# Minibinder mutations against a Scopulibacillus DinB family protein

The target is a DinB family protein from Scopulibacillus.

Target sequence: MNEALLFKQLNFWRNRTLAILDETTEEEADKMREGFSNNIRWNLGHILVIHDRLLLSLAGEPSSVPDSYVAYFNKGTSPADWEDAPPTLTELRGKLEAQPMKLEEVLTGRLEEKLVTPLKGMETVKEMIAFAPTHEAMHVGTILGLKKSL

Starting binder: SSFSIALLQQLYALFVRLAILKDTGSDDDDDEEYDRIVSQIIKVLKAIFDGDDDEEAEEMFEFFMSI

In silico complex, binder last:
């Protein structure tokens, strides 16, 4: 698989996430449901924050998400603890739509570079780019579960 | 090493199904299907990341589940 195809896959799966976002209302996004520790808004923000970490920070690049997004959406956070208004779906959509292009801009030509913190089985930028849609898939599945419960 | 698009797409679909089942599954049949999907994920991870034993693929799976 060549470099262009890997970046195309990032964008292809992101477009699935955007389609789901486009069918979600602000009220729906905030609903907390029995059996879930988060909501749709959290999962959308989490996808954004974790892609930034996996593909920018672990590649040695500065984060491209606001620090407040990390406080809202990082692993271990919860909508139940939000004190200020979180980003709107329109704001999240803009960031989510732009992210694959930003990642391609930064990472083109660098696929064979080692990650700052290599993991067993994932040592290079190429491997992390190939994996990132899998993490997104987990949170798409959670969003779909949440939507079916509403 | 070179990744098959078909294997990556299969992995995506398996993780979507796993997340839905984890979040909504409630009985022994759901537990059995969860385990089967995890076994399929391990097999696909071994194929994608050129791993040759289950322990490495299981560590990768645990990492994916932790983030």

Every structure and every effect on binding described here is a computed estimate, not an experimental measurement.

## Step 1: p.Ser2Ala

The mutation removes the hydroxyl from binder Ser2, which lies in the N-terminal loop and has no stable contact with the target. For the p.Ser2Ala variant, the predicted binding affinity holds roughly steady. Alanine makes no lasting contact either, so the hydroxyl probably contributes little. The starting design remains the parent, the best design so far and the one that receives the next mutation.

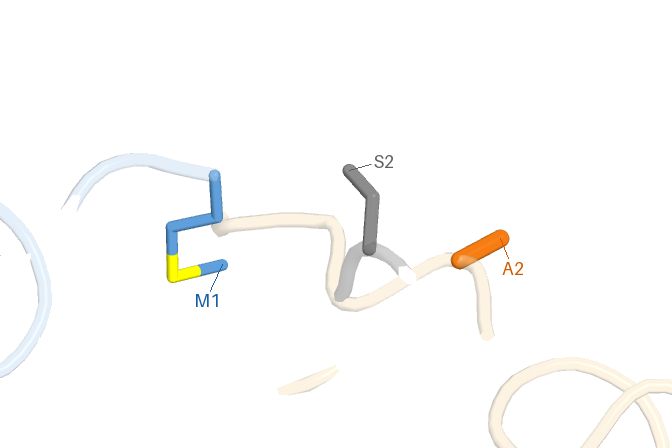
Binder p.Ser2Ala near target Met1, with the old side chain in gray, the new one in orange and target residues in blue. Dashes in these pictures mark polar contacts in a single prediction; the text goes by what most predictions agree on, which may be fewer bonds.

## Step 2: p.Phe15Leu

Binder Phe15, in helix 1, rests against target Thr134 and Met138. The p.Phe15Leu variant, set against the parent, is predicted to be a much weaker binder. Leucine reaches the same target residues, so the contacts alone do not explain the loss. Its shorter, forked side chain may fit this surface poorly despite being hydrophobic. The parent keeps Phe15.

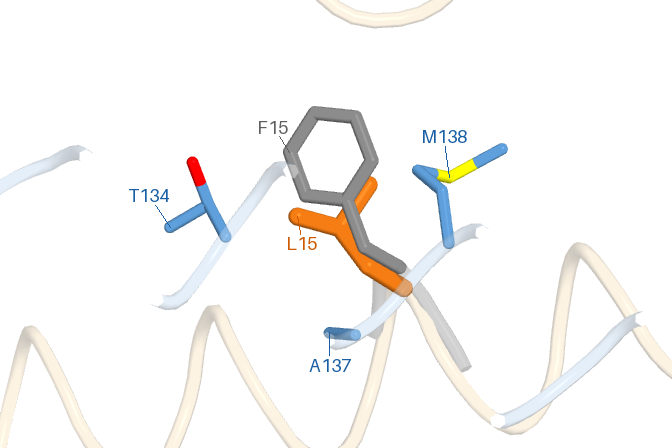
Binder p.Phe15Leu with target Thr134, Ala137 and Met138.

## Step 3: p.Ala19Val

One helical turn further on, binder Ala19 lies against target Met138 and Gly141. The p.Ala19Val variant's computed affinity, compared with that of the parent, is far lower. The variant cannot be placed reliably on the target. Glycine has no side chain and lets a neighboring helix come very close, so a branched residue opposite Gly141 probably crowds the junction. Ala19 stays.

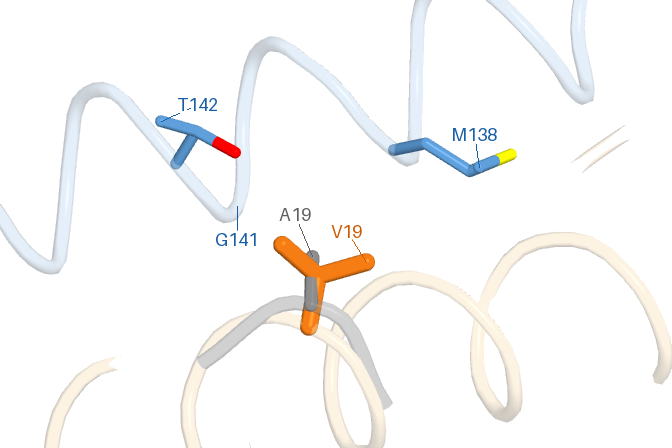
Binder p.Ala19Val with target Met138, Gly141 and Thr142.

## Step 4: p.Tyr12Trp

Binder Tyr12, in helix 1, touches target Trp13, Pro133 and Ala137. Introduced into the parent, p.Tyr12Trp produces a large predicted loss in binding. No dependable bound arrangement emerges, which leaves the cause uncertain. The indole may be too broad for a space that accommodates tyrosine, and it also lacks the hydroxyl. The mutation is dropped.

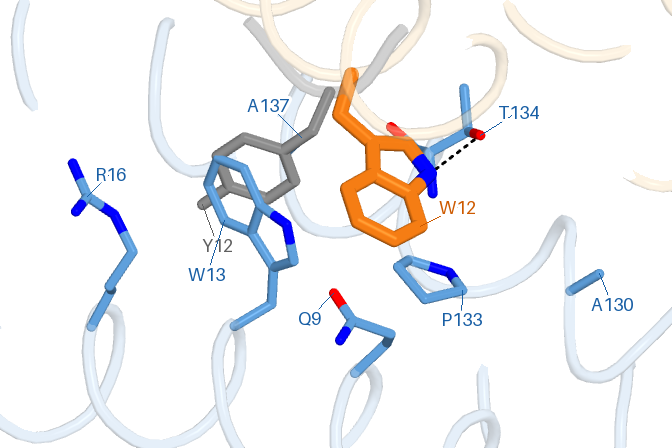
Binder p.Tyr12Trp with target Gln9, Trp13, Arg16, Ala130, Pro133, Thr134 and Ala137.

## Step 5: p.Phe3Leu

Binder Phe3 extends from the N-terminal loop to target Glu127 and Ala130. For the p.Phe3Leu variant, the modelled affinity is essentially unchanged. Leucine keeps Ala130 and trades Glu127 for target Met1 and Lys126. The loop seems able to settle a different hydrophobic side chain nearby, without needing a ring. The parent is retained.

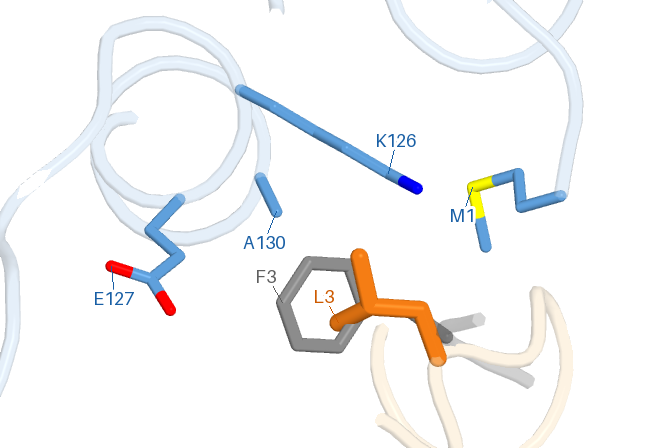
Binder p.Phe3Leu with target Met1, Lys126, Glu127 and Ala130.

## Step 6: p.Leu11Gln

Binder Leu11, in helix 1, sits against target Thr134. Set against the parent, the p.Leu11Gln variant is expected to be a weaker binder. Glutamine still touches Thr134, and binder Phe3 picks up target Lys126. The likely cost is placing a polar amide on a largely nonpolar patch, where it gives up water without finding a hydrogen-bond partner on the target. Leu11 is kept.

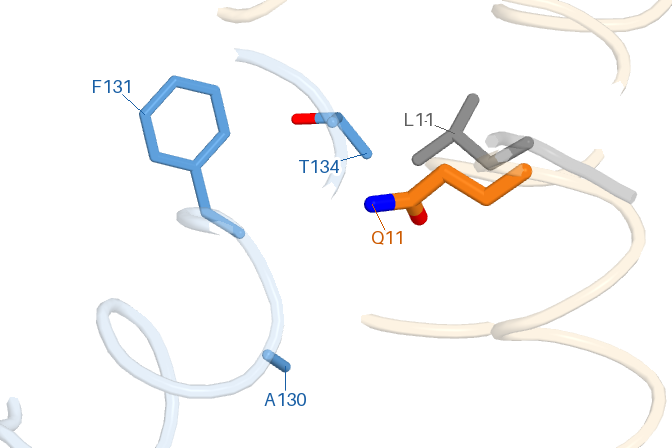
Binder p.Leu11Gln with target Ala130, Phe131 and Thr134.

## Step 7: p.Ile5Thr

Near the start of helix 1, binder Ile5 contacts target Met1, Leu5 and Gln9. The p.Ile5Thr variant's predicted affinity is about the same as the parent's. The smaller, more polar threonine only grazes those residues, which suggests that close packing at this end of the interface adds little. The parent does not change.

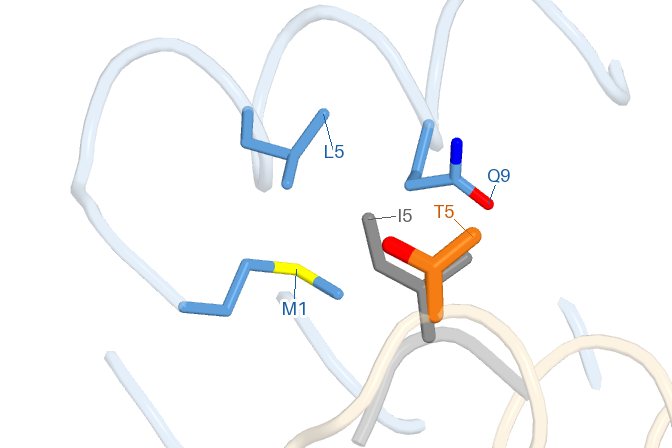
Binder p.Ile5Thr with target Met1, Leu5 and Gln9.

## Step 8: p.Phe15Met

This mutation replaces binder Phe15, which lies against target Thr134 and Met138, with an unbranched side chain. Introduced into the parent, p.Phe15Met produces a predicted gain in binding.

Methionine keeps the same partners, but its neighbors adjust. Binder Tyr12 gains a hydrogen bond to the backbone of target Ala130 and contacts with target Gln9 and Thr134, while leaving Ala137. Binder Gln9 loses contact with target Trp13. A plausible reading is that flexible methionine conforms to the surface and lets helix 1 seat better than either the rigid ring or the forked leucine does. This variant becomes the parent.

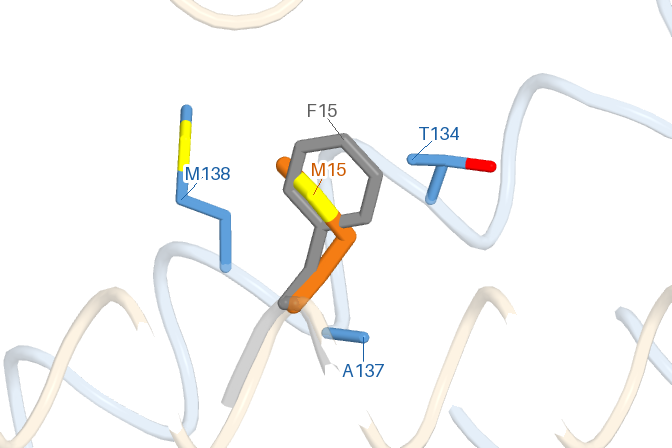
Binder p.Phe15Met with target Thr134, Ala137 and Met138.

## Step 9: p.Phe49Ile

In the new parent, binder Phe49 reaches from helix 2 to target Gly121 and Phe131. For the p.Phe49Ile variant, the computed affinity declines sharply. Its position on the target is too uncertain to assign contacts. Isoleucine is shorter and has no flat face, so it may fail to fill the space between the target's loop and Phe131, or may disturb the binder's own core. Phe49 stays.

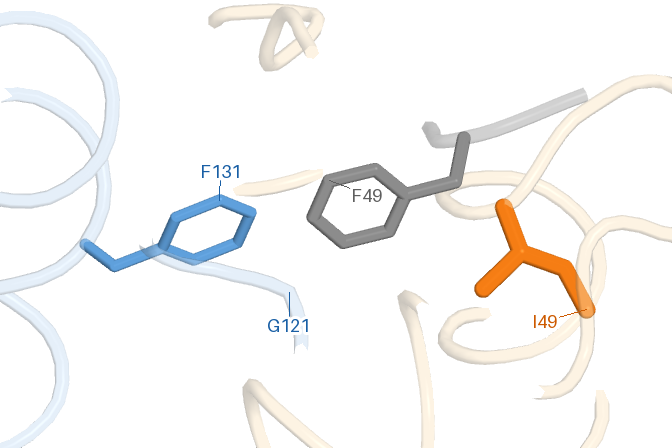
Binder p.Phe49Ile, laid onto the parent's pose, with target Gly121 and Phe131.

## Step 10: p.Ser1Phe

Binder Ser1, at the tip of the N-terminal loop, only brushes target Met1. The p.Ser1Phe variant is predicted to bind much more weakly than the parent.

The ring finds target Glu127, and binder Ile5 shifts from target Leu5 to Gln9. Further in, binder Leu8 loses target Phe131 and binder Phe63 loses target Leu54. Accommodating a bulky terminus may displace the binder, exchanging useful hydrophobic packing for a peripheral contact. The mutation is not carried forward.

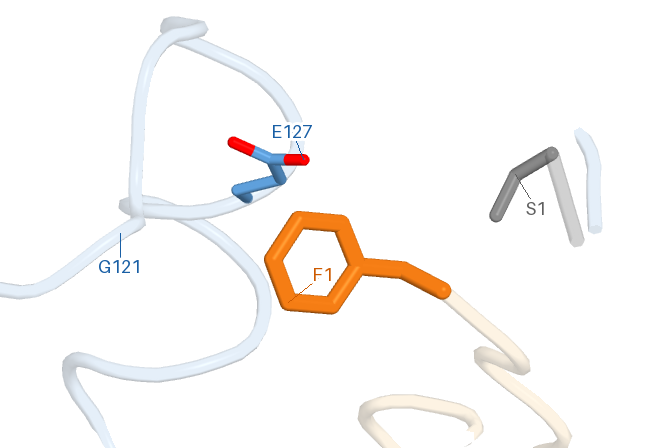
Binder p.Ser1Phe, with the old binder laid onto the new pose, beside target Gly121 and Glu127.

## Step 11: p.Phe49Val

Here valine replaces binder Phe49, the helix 2 residue that touches target Gly121 and Phe131. Compared with the parent's, the p.Phe49Val variant's modelled affinity is far lower. As with isoleucine, the prediction yields no trustworthy placement. Both replacements are smaller and branch next to the backbone, which suggests that the position needs the reach or shape of the ring as well as hydrophobicity. The parent is retained.

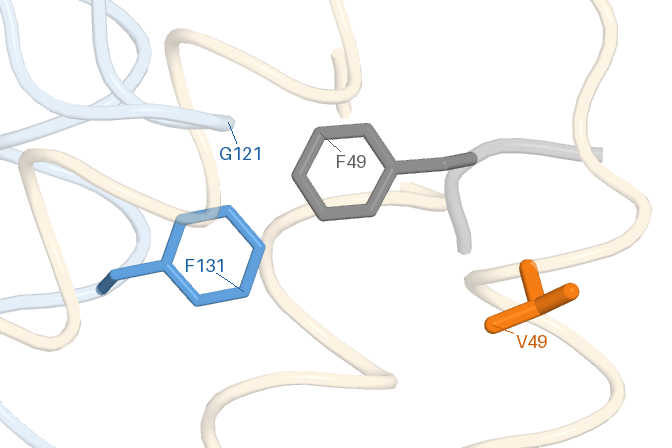
Binder p.Phe49Val, laid onto the parent's pose, with target Gly121 and Phe131.

## Step 12: p.Asp23Ala

Binder Asp23, at the far end of helix 1, touches target Phe36 and forms a hydrogen bond with target Thr142. Introduced into the parent, p.Asp23Ala produces a gain in predicted binding.

Alanine gives up that bond but keeps Phe36, adds target Gly145 and makes a backbone hydrogen bond to target Arg33. Holding a carboxylate beside an aromatic ring may cost more in desolvation than its hydrogen bond repays. A methyl group avoids that cost, favors helix formation and can fit closely against glycine. The variant, which also carries Met15, becomes the parent.

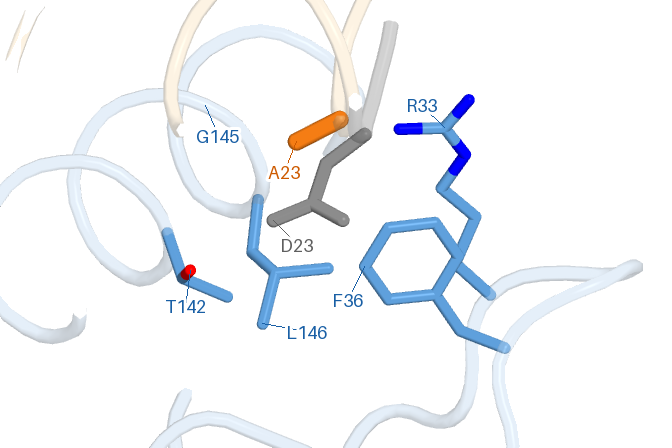
Binder p.Asp23Ala with target Arg33, Phe36, Thr142, Gly145 and Leu146.

## Step 13: p.Val16Ala

Binder Val16, midway along helix 1, contacts target Trp13 and Ala137. For the p.Val16Ala variant, the expected affinity stays about level. Alanine reaches both residues, so valine's extra bulk appears dispensable, or its loss is offset by alanine's preference for helices. The parent keeps Val16.

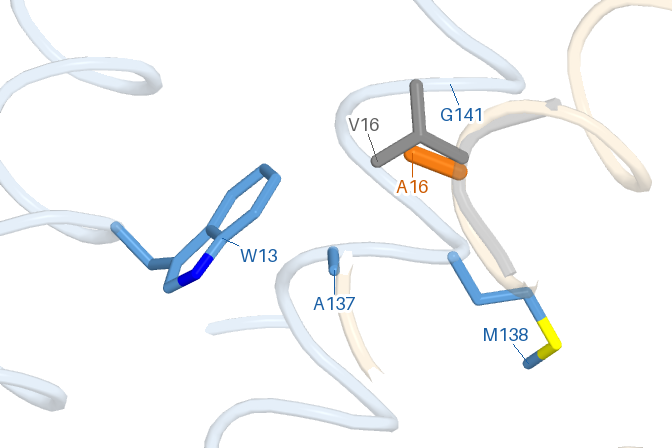
Binder p.Val16Ala with target Trp13, Ala137, Met138 and Gly141.

## Step 14: p.Ala19Ile

This mutation enlarges binder Ala19, which faces target Met138 and Gly141. The p.Ala19Ile variant, set against the parent, is a much weaker binder in the prediction.

Isoleucine keeps both partners and adds target Thr142, but contacts change along helix 1. Binder Ile5 loses target Leu5, and binder Leu8 loses target Phe131. Binder Tyr12 moves from target Gln9 to Ala137, and binder Gln9 regains target Trp13. Taken with the valine result, this suggests that branched bulk at position 19 acts as a wedge and unseats the helix. Ala19 stays.

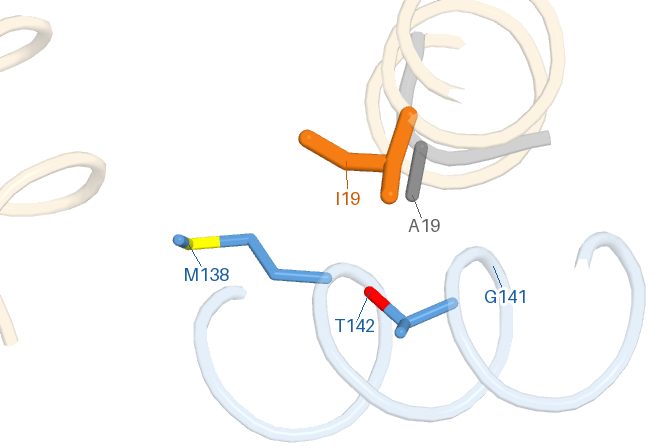
Binder p.Ala19Ile with target Met138, Gly141 and Thr142.

## Step 15: p.Ile20Glu

Binder Ile20, in helix 1, lies against target Gly141 and Leu144. The p.Ile20Glu variant's computed affinity is much the same as the parent's.

Glutamate keeps both contacts and adds a salt bridge to target Lys148 and a backbone-to-backbone hydrogen bond with Gly141. Binder Ala23 gains target Thr142, and binder Thr24 trades its contact with target Gly145 for a backbone hydrogen bond to target Arg33. The hydrogen bond between binder Gln9 and target Gln9 disappears. These changes may roughly cancel, particularly as a salt bridge open to water often contributes little. The parent is retained.

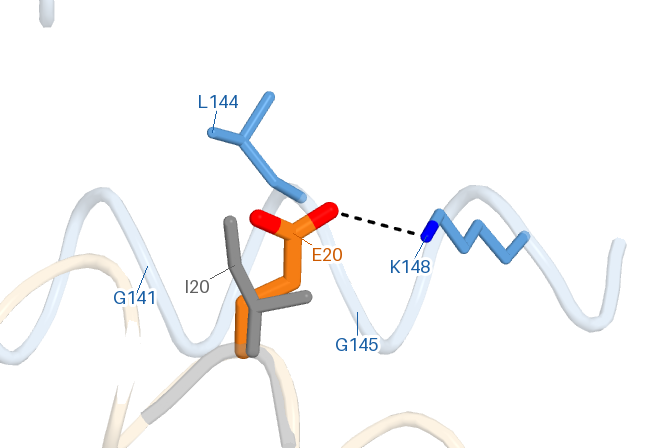
Binder p.Ile20Glu with target Gly141, Leu144, Gly145 and Lys148.

## Step 16: p.Met65Lys

Binder Met65, in helix 3, rests against target Met138. Introduced into the parent, p.Met65Lys produces no appreciable change in predicted binding. Lysine makes only a glancing contact with Met138, so this packing is probably minor, and the charge can presumably stay in water. The parent keeps Met65.

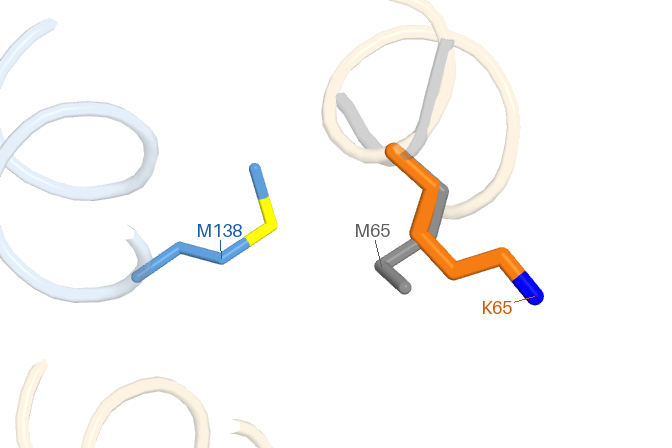
Binder p.Met65Lys with target Met138.

## Resulting design: p.Phe15Met+p.Asp23Ala

The best design overall carries the mutations from steps 8 and 12. It is predicted to bind far better than the starting design, and its interface is modelled with confidence.

Final binder: SSFSIALLQQLYALMVRLAILKATGSDDDDDEEYDRIVSQIIKVLKAIFDGDDDEEAEEMFEFFMSI

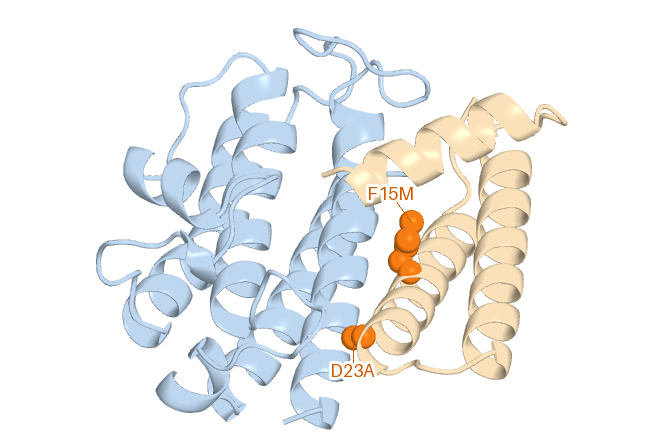
The final complex, with the target in pale blue, the binder in pale orange and the side chains that differ from the start as orange spheres.

## What the target wants from a binder

The predictions favor a binder helix lying close along the target's helical surface from Ala130 to Gly145. On the binder, they favor nonpolar Leu11 against target Phe131 and Thr134, and Tyr12 beside target Trp13 and Pro133, with a hydrogen bond to the Ala130 backbone. Binder position 15 does best with flexible methionine over target Thr134 and Met138. Opposite target Gly141 and Gly145, alanine is preferred at binder positions 19 and 23.

Beside that helix, the predictions favor aromatic binder Phe49 against target Gly121 and Phe131. Binder Met60, Phe63 and Phe64 cover the target's loop from Leu119 to Met122, and binder Ile67 makes backbone hydrogen bonds to target His46 and His135, although none of these was mutated. Binder positions 2, 3, 5, 16, 20 and 65 each tolerate the one replacement tried, without a predicted gain.

The changes to avoid on the binder are branched bulk at 19, leucine at 15, tryptophan at 12, a polar amide at 11, smaller branched residues at 49 and phenylalanine at the N-terminus. Overall, the predictions favor a close, mostly nonpolar fit over added bulk or extra charged contacts.